# A nanobody against a winged helix-turn-helix protein

The starting design is a 121-residue nanobody set against a DNA-binding winged helix-turn-helix protein from Burkholderiaceae, possibly a single domain of it. Every structure and binding effect described here is computed, and none is measured.

Target: MTVTERPANYGTSMIGLGRFQIDLEMRTLHQSGTLVPVGSRAFDILAVLVSAAGRLVTKDELLDSVWPKTVVEENNIQVHLSALRKILGEDRNLIVTIPGRGYQLRQRPVESRAPAVESRAF

Starting nanobody: QVQLVETGGGLVQPGGSLRLSCAASGFTFIASTMGWARQVPGKGLEWVSYINVLGNAKYQDSVKGRFTISRDNAKSTVYLQMNSLKPEDTAVYYCATGWYLDGSRPVAASWGQGTQVTVSS

Here is the predicted structure of the unmutated complex.
Amino acid sequence: MTVTERPANYGTSMIGLGRFQIDLEMRTLHQSGTLVPVGSRAFDILAVLVSAAGRLVTKDELLDSVWPKTVVEENNIQVHLSALRKILGEDRNLIVTIPGRGYQLRQRPVESRAPAVESRAF
Amino acid sequence: QVQLVETGGGLVQPGGSLRLSCAASGFTFIASTMGWARQVPGKGLEWVSYINVLGNAKYQDSVKGRFTISRDNAKSTVYLQMNSLKPEDTAVYYCATGWYLDGSRPVAASWGQGTQVTVSS
């Protein structure tokens, strides 16, 4: 697939999502080797969804993760999701809104490894 | 397999500082929320701090302002800088990965073996 773009001091693989590749270190989105412009907040939302690896992310968790020190209205999420879906084009259905609950990726990002399943709740 | 190896624990006087390190392998570190929990003697396991993929951190109220979590993605390592240590911070500290909220409760997926921190006069 896409050739990995590498910082000088670390080999970082891109994480695949549909026809796109995501570089979490450089905070960039690529399609077929070409940089795809994306707003900073839209990228942050995408990064949180990628980190969840297909798990449902509630509206509150997303707001807390992306805007931890700011009171932000729910419609700000929708503005950035609309921008993301426009960018994703044919892959827009990979970002799923679960009404009344939150958001998730329809499939696990490629090259992401989930931690082991031995969970502890606090 | 996920491996999390904590180092940096020890004995310190009240008011002192320690820096814990957690070397991680076996999973995609840069895409994971990393954090710390502790087992305080006579109490249950409690979360301490976690840092998400954006670098945004959360802290339990009892450590806020005294502890700082950070991550070095190039080294697949997460740190906990603990300043102004108190006897009540005495615990086994565990590195953990895969943090998320189940309702309002933090949950972690995988855990290290722990490192002892003892704060005593």
């Amino acid at each position: 697939m896409t050739v990995t773009e590498r910082p000088a001091n670390y080999g970082t693989s891109m994480i695949g999502l549909g026809r796109f590749q995501i570089d979490l270190e450089m905070r960039t989105l690529h399609q077929s080797g070409t940089l795809v412009p994306v707003g900073s907040r839209a990228f942050d939302i995408l990064a949180v969804l990628v980190s969840a690896a297909g798990r449902l992310v509630t509206k509150d968790e997303l707001l807390d993760s992306v805007w931890p020190k700011t009171v932000v209205e729910e419609n700000n999420i929708q503005v950035h999701l609309s921008a993301l879906r426009k960018i994703l084009g044919e892959d827009r259905n990979l970002i799923v809104t679960i009404p009344g609950r939150g958001y998730q990726l329809r499939q696990r990002p490629v090259e992401s490894r989930a931690p082991a399943v031995e969970s502890r709740a606090f | 397999q996920v491996q999390l190896v904590e180092t940096g624990g020890g004995l310190v006087q009240p008011g002192g500082s320690l820096r814990l390190s957690c070397a991680a392998s076996g999973f995609t570190f840069i895409a994971s929320t990393m954090g710390w929990a502790r087992q305080v003697p006579g109490k249950g396991l409690e979360w301490v701090s976690y840092i998400n993929v954006l670098g945004n951190a959360k802290y339990q109220d009892s450590v806020k302002g005294r502890f700082t979590i950070s991550r070095d993605n190039a080294k697949s390592t997460v740190y906990l800088q603990m300043n102004s240590l108190k006897p009540e911070d005495t615990a086994v500290y565990y590195c953990a990965t895969g943090w998320y909220l189940d309702g309002s409760r933090p949950v972690a997926a995988s855990w290290g073996q722990g490192t002892q921190v003892t704060v005593s006069s």

Numbering runs sequentially along each chain. The nanobody's CDR2 lies against the target's helices, while CDR1 reaches a loop at the target's Leu24 and Glu25. CDR3 meets the target's Arg55 and, with several framework residues, holds its C-terminal tail out to Phe122. All mutations are in the nanobody, and each round is compared with the current lead, the best design so far.

## The helical face and nearby loops

What does L54H/G98D do to the starting design?

It ranks far lower. Leu54 originally rests against the target's Asp44, Val48 and Val66, while Gly98 only grazes its Pro115. The variant has no reliable pose. Polar histidine may suit the valines poorly, though replacing a flexible glycine could also disturb CDR3.

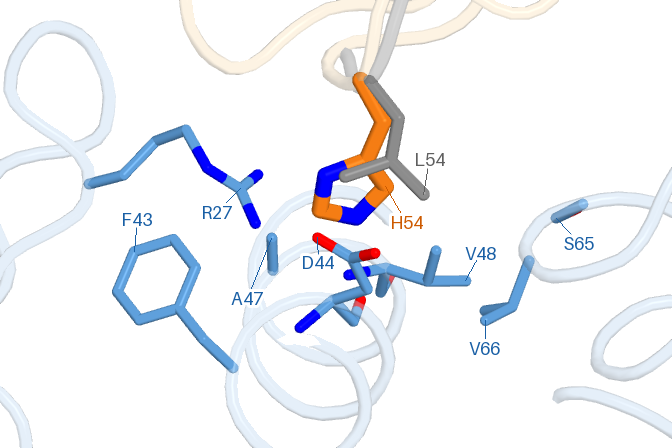
L54H overlaid on the earlier pose near the target's Asp44, Val48 and Val66, with the old side chain gray, the new one orange and target residues blue. Here and below, any dashes link polar atoms that lie close in one sampled model; the text counts only contacts that most of the models share.

How does I30E/A31Q fare in CDR1?

Computed binding goes down sharply, and the nanobody cannot be placed with confidence. In the lead, Ile30 lies against the target's Leu24 and Glu25, and Ala31's backbone hydrogen-bonds to its Ser51. Glutamate might be repelled by Glu25, or glutamine might crowd the site.

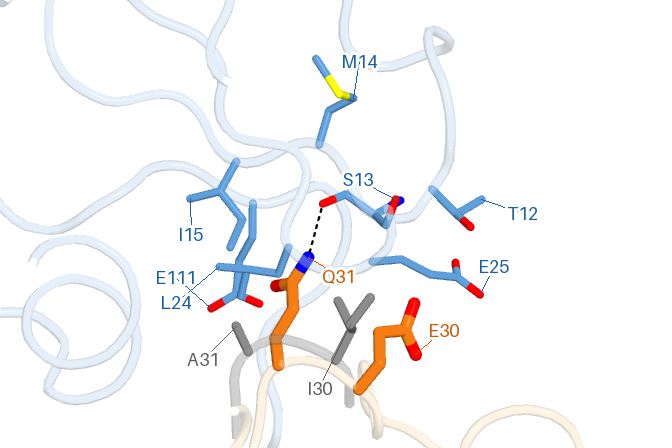
I30E/A31Q with the target's Ile15, Leu24 and Glu25.

## The helices and the tail

What follows from N52Q/A109F?

The pair ranks worse. Asn52 hydrogen-bonds to the backbone of the target's Ser65, and Gln52 still bonds to that residue while also pressing against it. Ala109 has a backbone bond with the tail's Glu118 and rests on Pro115, whereas Phe109 only brushes Pro115 and Val117. The nanobody's Thr28 gains the target's Ile15, but its Val53 loses Ala47. The larger side chains may fit less snugly.

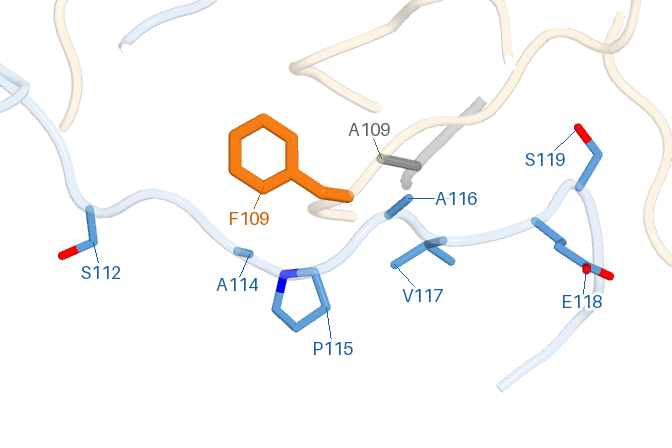
A109F with the target's Pro115, Val117 and Glu118.

Does V53I/R105E change the prediction?

It is expected to hurt. Ile53 touches the target's Ala47 and Ser51 just as valine does, so its extra carbon finds no new partner. Arg105 leans on the target's Phe122, which Glu105 hardly reaches. That weakened contact is a possible cause.

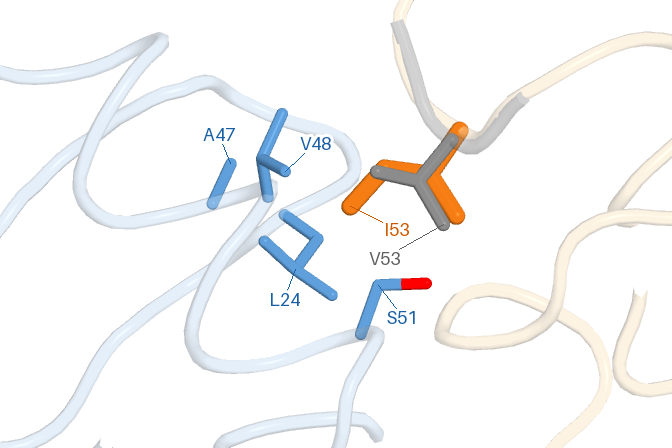
V53I with the target's Ala47 and Ser51.

Where does A31E/A109D rank?

It ranks much lower, with no dependable pose. Both alanines make backbone hydrogen bonds in the lead, Ala31 to the target's Ser51 and Ala109 to its Glu118. Charges may be hard to accommodate at such close quarters, particularly aspartate beside Glu118.

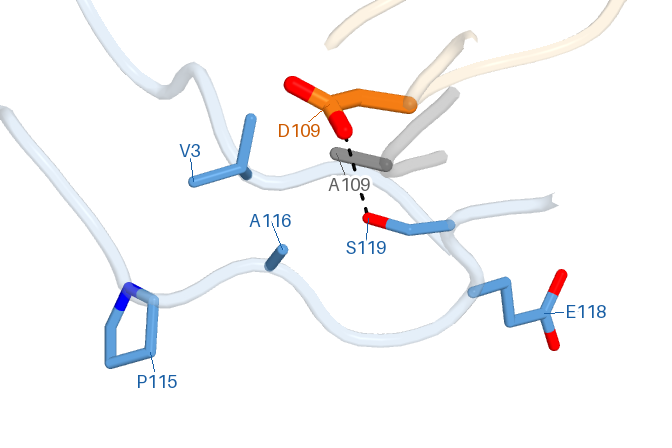
A109D with the target's Pro115 and Glu118.

## Charged and nonpolar patches

What is the effect of K58Y/Y100K?

It is predicted to diminish binding greatly. The lead's Lys58 forms a salt bridge with the target's Asp64, and Tyr100 lies against its Arg55. No trustworthy pose emerges, but tyrosine cannot make that salt bridge, and Lys100 could bring like charges together.

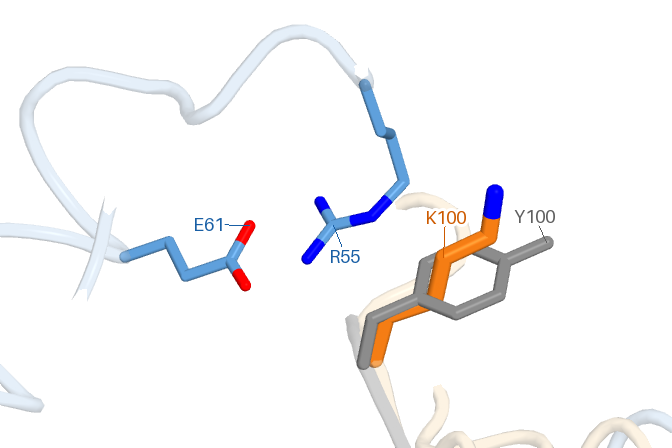
Y100K overlaid on the earlier pose, with the target's Arg55 and Glu61.

How does L54R/A109V compare with the current lead?

Computed binding drops steeply and the placement becomes uncertain. Arginine could in principle pair with the target's Asp44, but it puts a charge where Leu54 meets Val48 and Val66. Branched valine may also disturb Ala109's backbone bond with the target's Glu118.

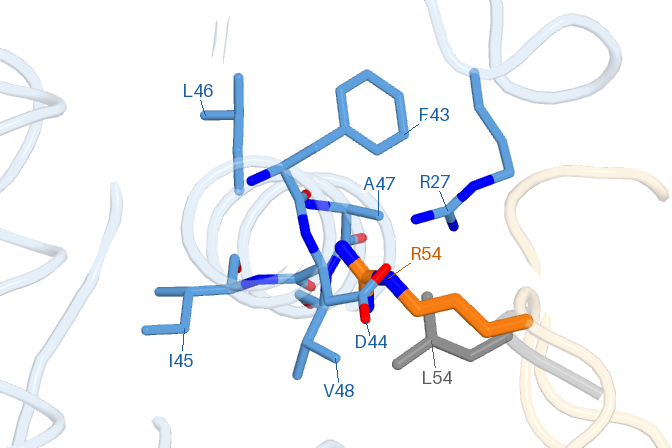
L54R overlaid on the earlier pose, with the target's Asp44, Ala47 and Val48.

What happens with N56H/P106V?

It ranks higher and becomes the current lead. His56 keeps asparagine's hydrogen bond to the backbone of the target's Ser65 and its contact with Pro68, and adds Val66. Val106 keeps proline's backbone bond with the target's Phe122. A ring that covers more surface while still hydrogen-bonding is a plausible reason, although neither mutation is tested alone.

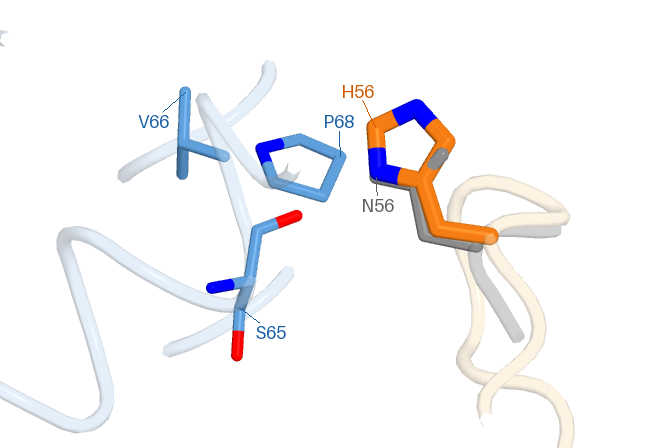
N56H with the target's Ser65, Val66 and Pro68.

## CDR3 and its partners

What does A57S/A108P do to this lead?

It is expected to hurt. Position 57 makes no lasting contact as alanine or serine. Ala108 shares a backbone hydrogen bond with the target's Arg120, and proline, which lacks an amide hydrogen, makes no stable contact. The pose moves, with framework Leu45 and Trp47 losing the tail. The broken backbone pairing may be responsible.

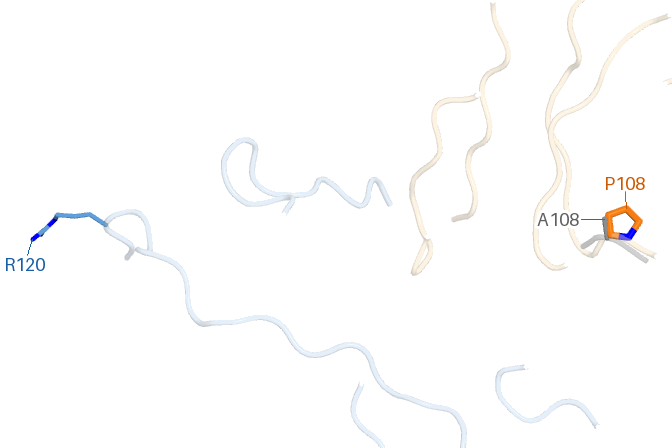
A108P with the target's Arg120.

How does N52D/Y100F turn out?

It ranks far worse and yields no convincing pose. Aspartate lacks the side-chain donor with which Asn52 can bond to the backbone of the target's Ser65. Phenylalanine keeps the ring that Tyr100 sets against the target's Arg55, but drops its hydroxyl. Either small change could matter.

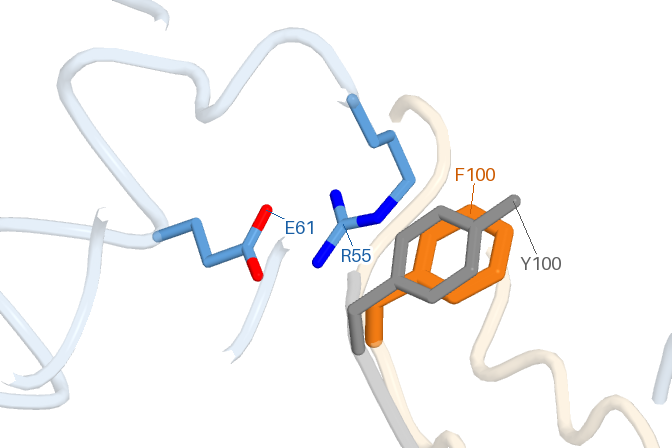
Y100F with the target's Arg55 and Glu61.

Which way does R105E/V107L move computed binding?

It goes down. In the lead, Arg105 touches the target's Ala121 and Phe122, and Val107 touches Ala121. Neither replacement keeps a consistent contact. R105E has now appeared in two lower-ranking pairs, which casts suspicion on it without isolating it.

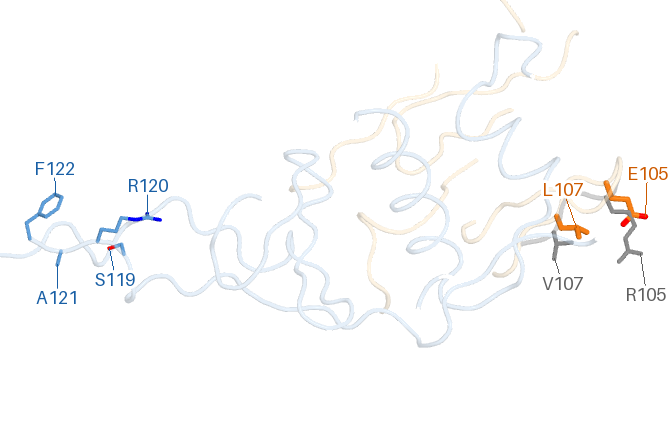
R105E/V107L with the target's Ala121 and Phe122.

## Around Leu24, Arg55 and Asp64

What comes of I30L/Y100L?

The pair is predicted to diminish binding severely, leaving the pose unresolved. The lead's Ile30 fits against the target's Ser13, Leu24 and Glu25. Leucine is equally nonpolar but branches differently, so shape may matter here. Leu100 also gives up the flat ring facing the target's Arg55.

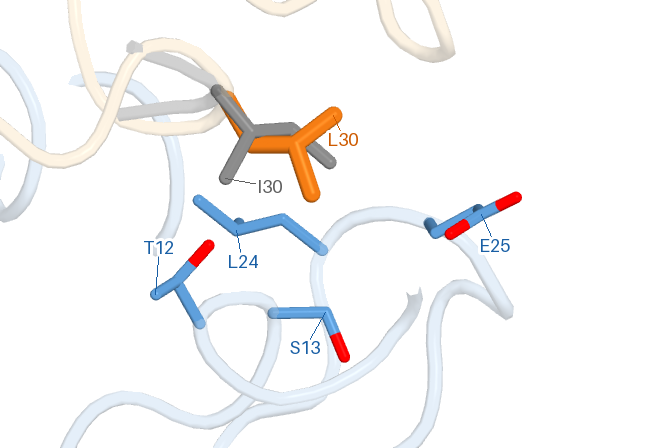
I30L with the target's Ser13, Leu24 and Glu25.

Where does K58H/S110A land?

It ranks about the same, so the lead stays. His58 touches the target's Asp64 without lysine's salt bridge, and Ala110 loses serine's faint contact with Pro115. The nanobody's Ala31 also loses its bond to Ser51, and its Trp47 and Trp99 let go of Phe122. These contacts, including the salt bridge, appear dispensable in this variant.

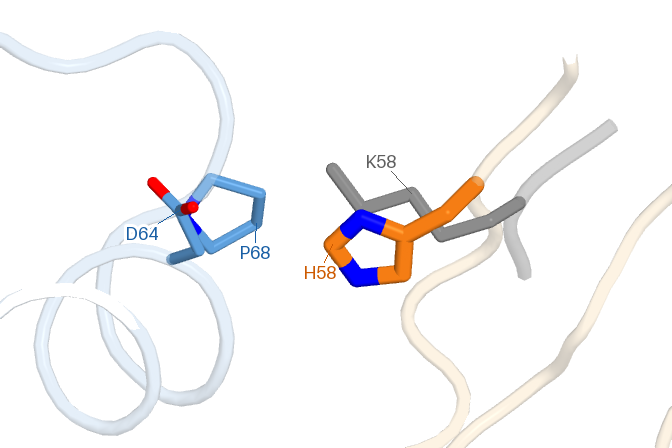
K58H with the target's Asp64 and Pro68.

What does T33V/Y100H bring?

It is predicted to boost binding and is carried forward. Val33, like threonine, only skims the target's Ser51, and His100 lies against Arg55 as tyrosine does. Ala31's backbone bond to Ser51 disappears. The contacts do not explain the gain.

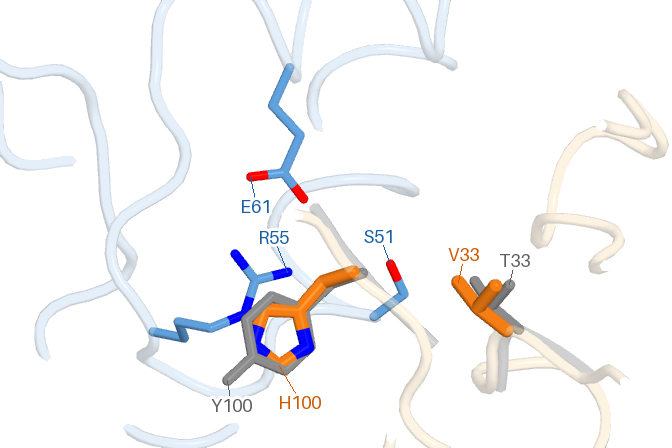
T33V/Y100H with the target's Ser51, Arg55 and Glu61.

How does W99F/V107T rank against that design?

It ranks better and takes the lead. Trp99 rests on the target's Phe122 and Val107 on its Arg120 and Ala121, whereas neither Phe99 nor Thr107 holds a steady contact. The pose shifts, and framework Val2 and Leu45 also release the tail. Lost contacts do not account for a gain, but they suggest this design has little need of the tail.

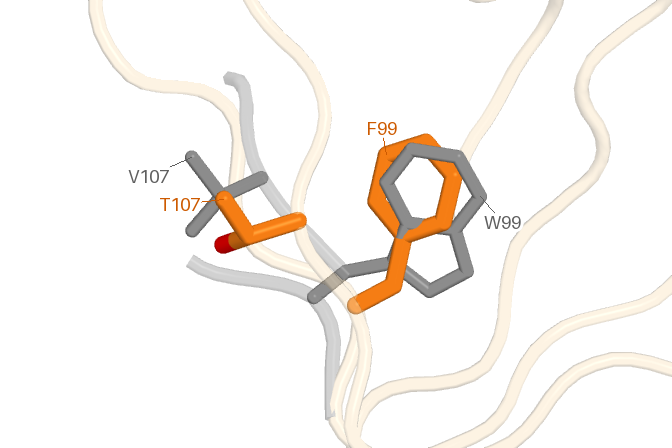
W99F/V107T with the old binder overlaid on the new pose and no target residue near enough to draw.

## What the target favors

The best design overall carries T33V/N56H/W99F/Y100H/P106V/V107T. It ranks far higher than the start, and its predicted interface is confident.

Final nanobody: QVQLVETGGGLVQPGGSLRLSCAASGFTFIASVMGWARQVPGKGLEWVSYINVLGHAKYQDSVKGRFTISRDNAKSTVYLQMNSLKPEDTAVYYCATGFHLDGSRVTAASWGQGTQVTVSS

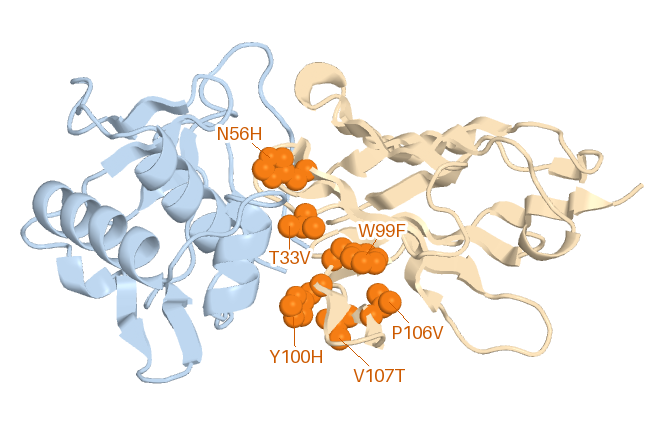
The final complex, with the target pale blue, the nanobody pale orange and side chains that differ from the start as orange spheres.

The predictions favor an interface centered on CDR2 and the target's helices. The nanobody's Val53 offers a small nonpolar side chain to Ala47 and Ser51, and Leu54 a larger one to Asp44, Val48 and Val66. Asn52 and His56 hydrogen-bond to the target's Ser65 backbone, with the histidine ring also covering Pro68. Lys58 pairs with the target's Asp64, though histidine seems tolerated there.

At the edges, the favored design sets Ile30 against the target's Leu24 and Glu25, small Thr28 and Ala31 against Ile15, and His100's polar ring against Arg55. A steady hold on the tail appears optional.

Because every mutation comes in a pair, the cautions are tentative. The predictions argue against histidine or arginine at nanobody position 54, glutamate or leucine at 30, long polar side chains at 31, aspartate or glutamine at 52, and lysine, phenylalanine or leucine at 100. While CDR3 holds the tail, they also disfavor glutamate at 105, proline at 108 and residues larger than alanine at 109.